Mutations in an antibody Fv designed against a HicA family toxin

The target was an addiction module toxin of the HicA family, from the Parcubacteria group.

Target sequence: MPKLPIINSRQMVGVLKKFGFVELRHKSSSHLMLKHPDGRWTIVPIHGGRDIPKGTLKSILKATDISLEDLIKNL

Starting Fv, with heavy and light chains each numbered sequentially: VH: EVQLVESGGGLVQPGGSLRLSCAASGFTISKYEIHWVRQAPGKGLEWVAYILLRFGNTYYADSVKGRFTISADTSKNTAYLQMNSLRAEDTAVYYCARGRELDPDNPDISLGLEYWGQGTLVTVSS VL: DIQMTQSPSSLSASVGDRVTITCRASQSIGNYLAWYQQKPGKAPKLLIYSYSTLQSGVPSRFSGSRSGTDFTLTISSLQPEDFATYYCQQDSSDPYTFGQGTKVEIK

Structure prediction before any mutation:
Amino acid sequence: MPKLPIINSRQMVGVLKKFGFVELRHKSSSHLMLKHPDGRWTIVPIHGGRDIPKGTLKSILKATDISLEDLIKNL
Amino acid sequence: EVQLVESGGGLVQPGGSLRLSCAASGFTISKYEIHWVRQAPGKGLEWVAYILLRFGNTYYADSVKGRFTISADTSKNTAYLQMNSLRAEDTAVYYCARGRELDPDNPDISLGLEYWGQGTLVTVSS
Amino acid sequence: DIQMTQSPSSLSASVGDRVTITCRASQSIGNYLAWYQQKPGKAPKLLIYSYSTLQSGVPSRFSGSRSGTDFTLTISSLQPEDFATYYCQQDSSDPYTFGQGTKVEIK
């Protein structure tokens, strides 16, 4: 089983876009909302190239229904 | 009726620890940002931290980063602020507050801190 | 971090006066500004969010406006219950900083 990768917000947003998520205007410049046409949505923290905390990454994958395998394949 | 009730404040020596609680009723905390804001005696408001449980998002003011940890227990509908390595400058009334509900169909709305607890006093003194 | 600079730090006014408090952001914050009222010994109360939208239950004598990064809270006719300290807060980018406060005293 693959281990949770260490990725930054730009990498996470890139994967979300490959899976059909579209950037929305965000609540703040440090948080970016993304929404899929089917109603799934998430928030990605934008903190100057810092890596996304593992707990936040797990929550994003859960909210978007993207498997860990699909995340890794699309980095 | 939406309510937030803080508890756990008190007198503590420098270097000590306290855990504050923010018990919520009338709403489910997992749907909202829960913030901690503090106010030193005679001073203005200082933002401390927030948690958004749905996405596991937390953020801390630089003044408390590494010493304070915000968490929540959804089964108790309660948020917590674990304060370690306390300093005299941490002396303040600590408020918990709730932002407005996030709405992906209205992403541009300012959240504002709509509901506040009564505050709990933390005094850090020898 | 975004700095929020309020002016004035304090003011005195009579019942019925028009009162204006300003808050300037150190960088663009869009519409993401809130105003709070705090009376002694009480928690802050949200007055205005999204720079100009009144919170439910707030009297219409309160209003907010914006010019660029300058934001203004106006009390059109000051009432005795309006003496308090007022704070702005940006919620554009964490940390969600407050202004230093403006104390309004009624003569």

All structures and outcomes below were computed, and none was confirmed by experiment.

1. When heavy Phe55 to Ile (CDR-H2) and light Tyr32 to Gly (CDR-L1) were made together, the complex was predicted to form more readily. Heavy Phe55 had rested against the target's Trp41, Thr42, Ile43 and Ala63. The isoleucine kept Ile43, met the helix at Thr56 and Ser59, and took over a backbone hydrogen bond to Thr56 from heavy Gly56. Heavy Leu52 gained packing on target His31 and Ile43, and heavy Arg54 bonded to the backbone of Trp41. Light Tyr32 had only grazed target His26 and Lys27, and the glycine made no lasting contact. This mutant alone could not apportion the credit, and both mutations entered the parent sequence.

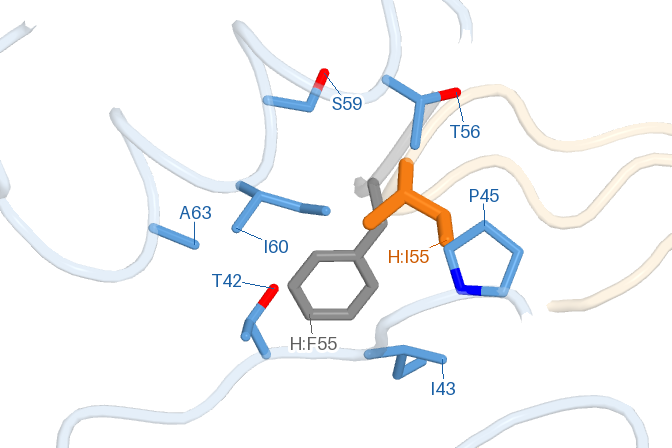
Heavy Phe55 to Ile near target Ile43, Thr56 and Ser59, with the old side chain gray, the new one orange and target residues blue. Here and below, any dashes link polar atoms that lie close in one sampled model; only those that persist from model to model count as bonds in the text.

2. Bearing heavy Ile55 to Phe, the binder was predicted to hold the target less strongly. The ring returned to its original contacts, and the new interactions of heavy Leu52 and Arg54 disappeared. Since light Gly32 was still present, the comparison isolated the benefit of isoleucine, which probably let the whole loop sit better against the target. The parent sequence was retained.

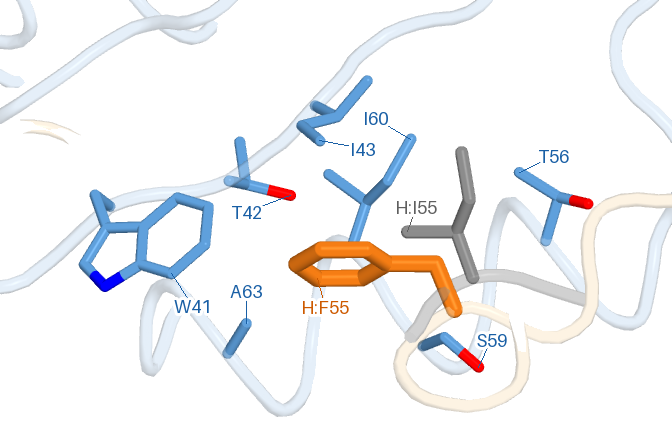
Heavy Ile55 to Phe, with target Trp41, Thr42, Ile43 and Ala63.

3. The next mutant combined heavy Ile55 to Phe with heavy Leu102 to Ile (CDR-H3), which greatly worsened predicted binding. In the parent sequence both residues had touched target Ile43, but the mutant could not be placed reliably. The loss exceeded that from phenylalanine alone, suggesting that branching near the backbone was unwelcome at heavy position 102, although that mutation was never tested separately. Neither was kept.

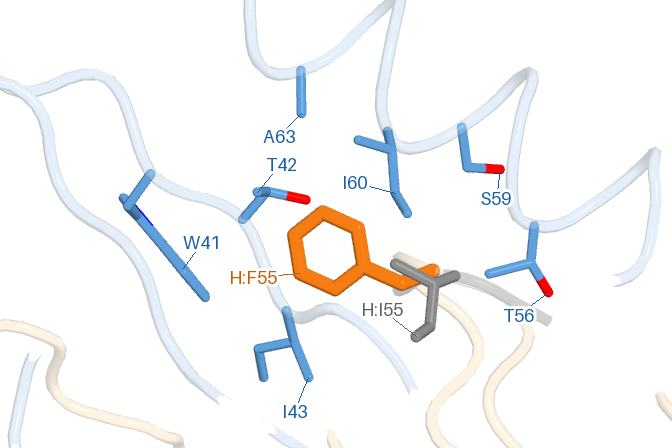
Heavy Ile55 to Phe from the double mutant, near target Trp41, Ile43 and Thr56.

4. Heavy Ile55 to Glu amounted to a large loss for predicted binding and was discarded. No dependable binding geometry emerged, so new contacts could not be assigned. The isoleucine had lain among the target's uncharged Ile43, Thr56 and Ser59, where a carboxylate would presumably shed water without finding a compensating charge.

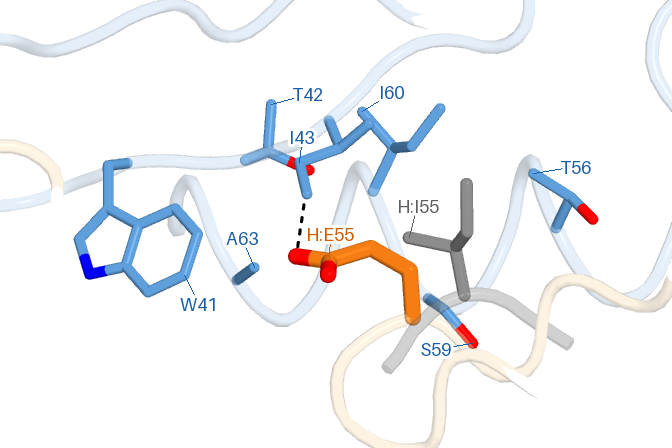
Heavy Ile55 to Glu, with target Ile43, Thr56, Ser59 and Ile60.

5. The heavy Gly56 to Leu mutant (CDR-H2) was predicted to be a better binder than the parent sequence. The glycine had scarcely reached target Thr56, whereas the leucine hydrogen-bonded to it through the backbone. Glycine had made that bond in the starting design, so leucine was not required for it, but reduced backbone freedom may have steadied the arrangement. The mutant became the parent sequence.

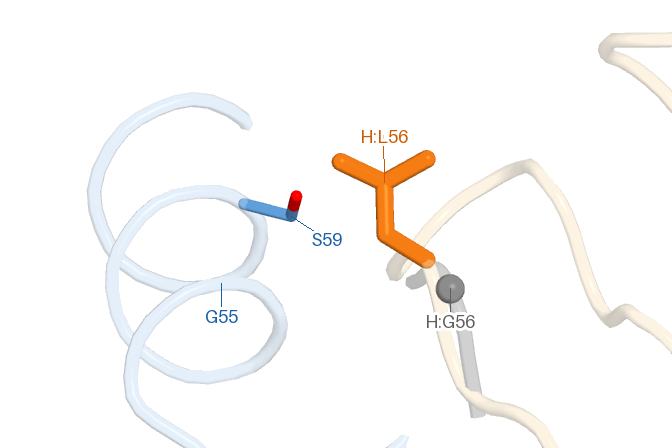
Heavy Gly56 to Leu, beside target Gly55 and Ser59.

6. With light Ser92 to Thr (CDR-L3), binding was judged likely to match that of the parent sequence. Both residues used their backbone to hydrogen-bond to target Ser28 and Ser29, which plausibly made the added methyl group unimportant. A bond from light Ser93 to target Ser30 was lost at no evident cost. Serine was retained.

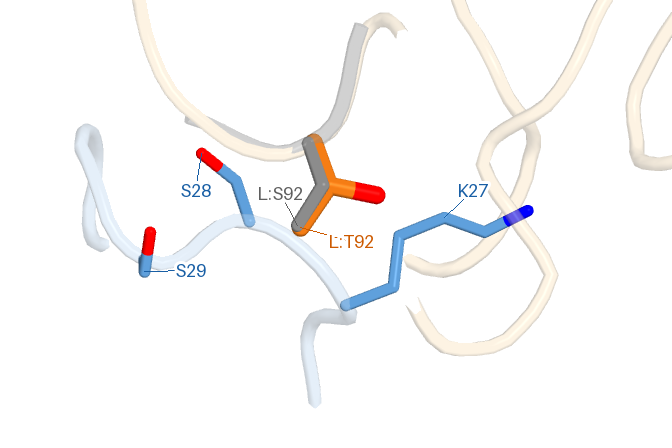
Light Ser92 to Thr, with target Lys27, Ser28 and Ser29.

7. When heavy Tyr50 to Trp (CDR-H2) was introduced, the complex was expected to form less readily. Tyrosine had both packed against target His31 and hydrogen-bonded to it, while tryptophan kept only the packing. Light Ser93 and Asp94 also lost bonds to target Ser30, and Asp94 another to His47. The larger ring, lacking the hydroxyl, apparently disturbed a polar network shared by both chains. The mutation was dropped.

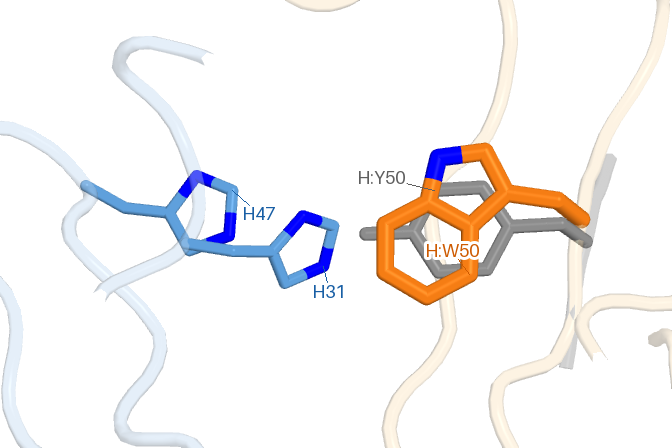
Heavy Tyr50 to Trp, with target His31 and His47.

8. Carrying heavy Ile55 to Leu, the binder had a weaker predicted grip on the target. Leucine preserved the contacts with target Ile43 and Thr56, including the backbone bond, but lost Pro45, which isoleucine reached in this parent sequence. Heavy Leu52 left target Ile43, and heavy Lys65 approached the like-charged target Arg50. Because the two side chains are isomers, shape appeared to matter beyond hydrophobicity. Isoleucine stayed.

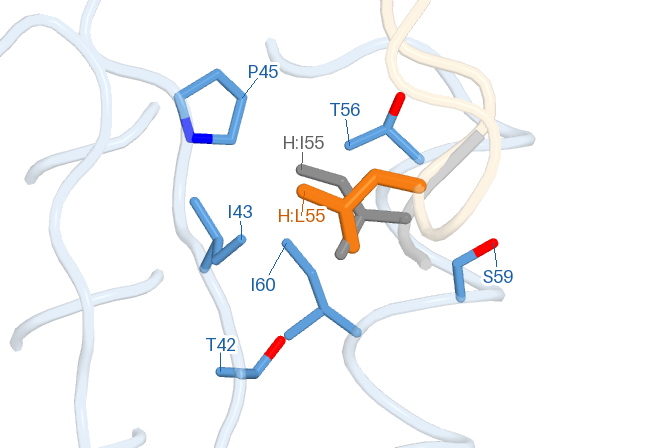
Heavy Ile55 to Leu, with target Ile43, Pro45 and Thr56.

9. The following mutant carried heavy Asn57 to Phe (CDR-H2), which improved predicted binding. Asparagine had hydrogen-bonded to target His31 and touched Pro45. Phenylalanine gave up the bond but spread across Pro45, His47, Pro53 and Thr56. Proline and histidine rings pack well against aromatic faces, and this probably outweighed both the loss of bonds from light Ser93 and Asp94 to target Ser30 and the approach of heavy Lys65 to target Arg50. The mutation joined the parent sequence.

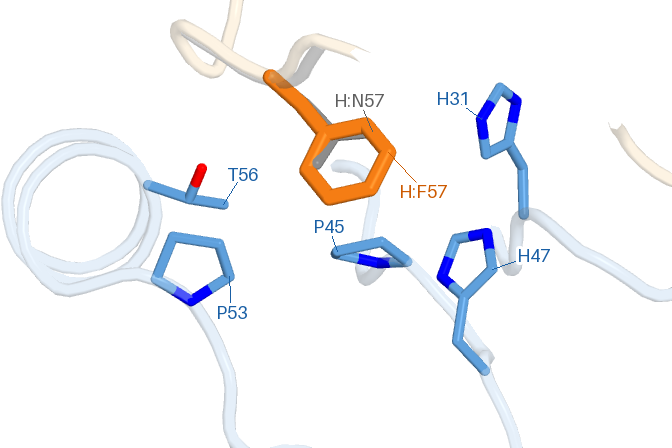
Heavy Asn57 to Phe, among target His31, Pro45, His47, Pro53 and Thr56.

10. Heavy Asp105 to Glu (CDR-H3) proved essentially neutral for predicted binding. Either acid formed a salt bridge with target Lys35, whose long, flexible side chain could presumably accommodate the extra methylene. Aspartate was retained.

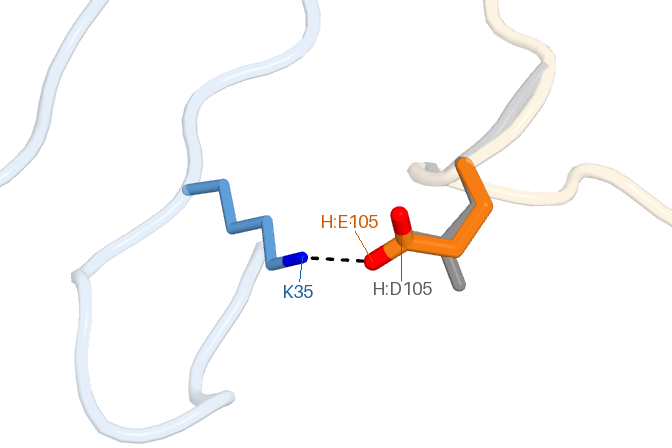
Heavy Asp105 to Glu, with target Lys35.

11. The heavy Ile55 to Phe mutant, now made alongside heavy Leu56 and Phe57, was predicted to be a far worse binder than the parent sequence. The ring shifted toward target Trp41, Thr42, Ser59 and Ala63, abandoning Pro45 and Thr56. Heavy Leu52 lost target Ile43, heavy Arg54 its bond to Trp41, and heavy Phe57 its contact with Pro53. New contacts elsewhere, including heavy Leu56 with target Gly55 and heavy Phe57 with His31, did not compensate. The bulky ring seemed again to displace its neighbours, and it was rejected.

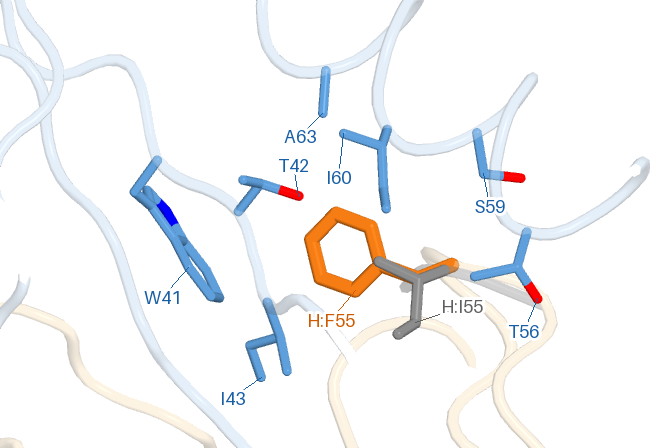
Heavy Ile55 to Phe, with target Trp41, Thr42, Ile43, Ser59 and Ala63.

12. With heavy Phe57 to Ser, binding was computed to fall below that of the parent sequence. Serine merely brushed the target surface that the ring had covered, and light Asp94 lost its packing on target His47. Heavy Leu52 gained contact with target His31 and light Asp94 bonded to Ser30, but neither made up the deficit. Like asparagine, serine was probably too small and polar for this patch, and phenylalanine stayed.

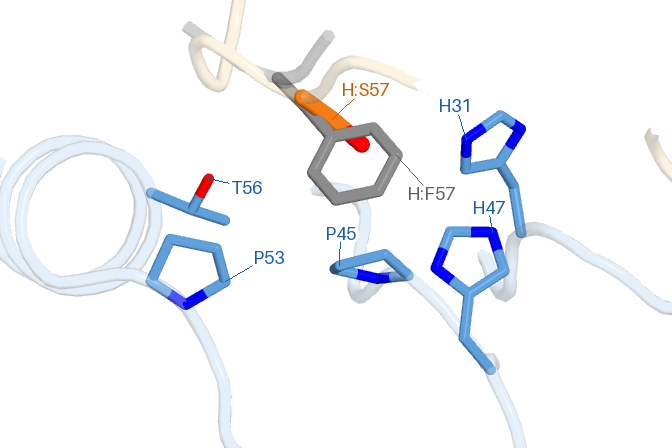
Heavy Phe57 to Ser, with target Pro45, His47, Pro53 and Thr56.

13. When the binder underwent heavy Ile109 to Ser (CDR-H3), the complex was predicted to form about as readily. Both side chains had only marginal contact with target Lys27, so this peripheral position apparently contributed little. Light Asp94 regained a bond to target Ser30 without clear benefit, and the mutation was not adopted.

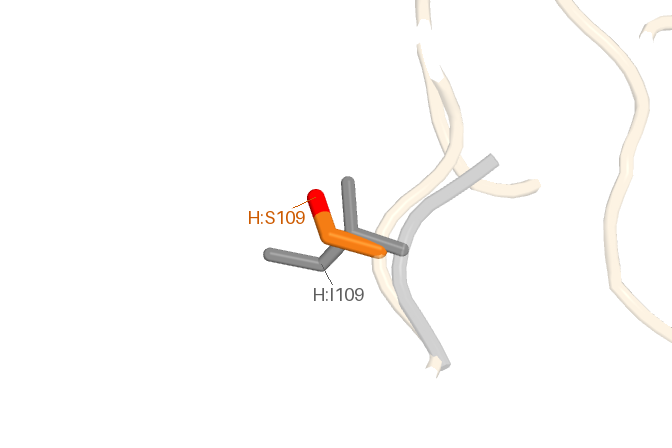
Heavy Ile109 to Ser, with no target residue close enough to be drawn.

14. Bearing light Asn31 to Asp (CDR-L1), the binder kept roughly the same predicted affinity. Both residues lay against target Lys27, and the added negative charge produced no salt bridge. Light Ser93 and Asp94 gained bonds to target Ser30, while heavy Leu102 lost contact with target Met33. The parent sequence was unchanged.

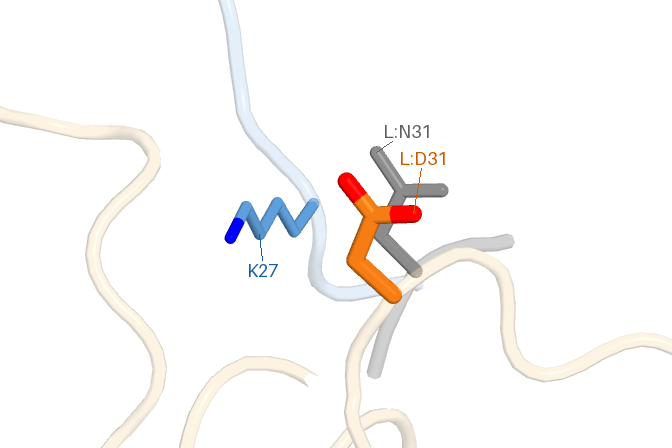
Light Asn31 to Asp, with target Lys27.

15. This mutant paired heavy Arg54 to Trp with heavy Ile55 to Met, both in CDR-H2, and predicted binding worsened sharply. Tryptophan packed against target Trp41, Ile43 and Ala63 and made a backbone bond to Ser59, but arginine's bond to the Trp41 backbone was gone. Methionine kept the bond to target Thr56 while moving from Ile43 and Pro45 to Ser59 and Ile60. Heavy Leu52 lost target Ile43, and heavy Phe57 exchanged His47 and Pro53 for His31 and Ile43. The loop seemed to have slipped from its favored position, though neither mutation could be blamed individually. Both were discarded.

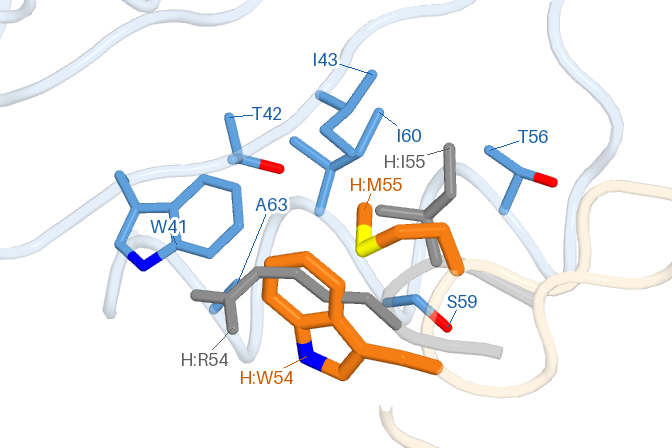
Heavy Arg54 to Trp and Ile55 to Met, with target Trp41, Ile43, Ser59, Ile60 and Ala63.

The best design was therefore mutant 9, carrying heavy Phe55 to Ile, Gly56 to Leu and Asn57 to Phe, with light Tyr32 to Gly, whose own contribution remained unresolved. Its interface was modelled with confidence, and it was predicted to bind far better than the starting Fv.

Final sequence: VH: EVQLVESGGGLVQPGGSLRLSCAASGFTISKYEIHWVRQAPGKGLEWVAYILLRILFTYYADSVKGRFTISADTSKNTAYLQMNSLRAEDTAVYYCARGRELDPDNPDISLGLEYWGQGTLVTVSS VL: DIQMTQSPSSLSASVGDRVTITCRASQSIGNGLAWYQQKPGKAPKLLIYSYSTLQSGVPSRFSGSRSGTDFTLTISSLQPEDFATYYCQQDSSDPYTFGQGTKVEIK

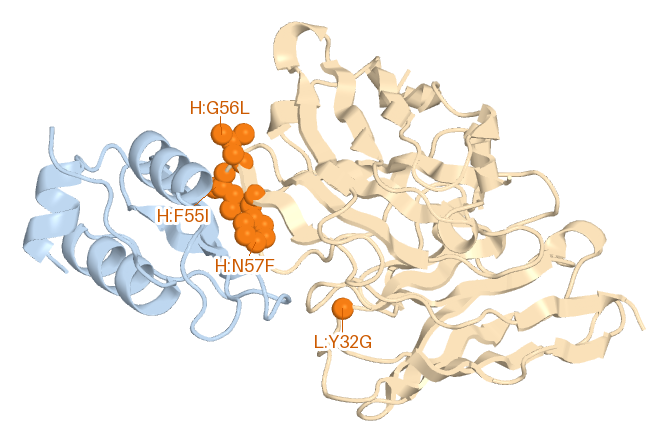
The final complex, with the target pale blue, the binder pale orange and side chains that differ from the start as orange spheres.

The predictions favored a closely fitted, largely hydrophobic CDR-H2 spanning the target's strands and helix. Heavy position 55 was best served by isoleucine, against target Ile43, Pro45 and Thr56, and position 57 by an aromatic ring over Pro45, His47, Pro53 and Thr56. Leucine was preferred to glycine at heavy 56, and tyrosine, with its bond to target His31, to tryptophan at heavy 50. Heavy Leu52, Arg54 and Leu102 completed the cover of target Trp41 and Ile43.

Around this core, either acid at heavy 105 paired with target Lys35, heavy Asp108 made an untested salt bridge with Arg25, and light residues 92 to 94 hydrogen-bonded to the target's Ser28 to Ser30 loop. Light 31, light 92 and heavy 109 tolerated the mutations tried. The predictions argued against phenylalanine, leucine or glutamate at heavy 55, against small polar residues at heavy 57, and against gaining new contacts at the cost of shifting CDR-H2.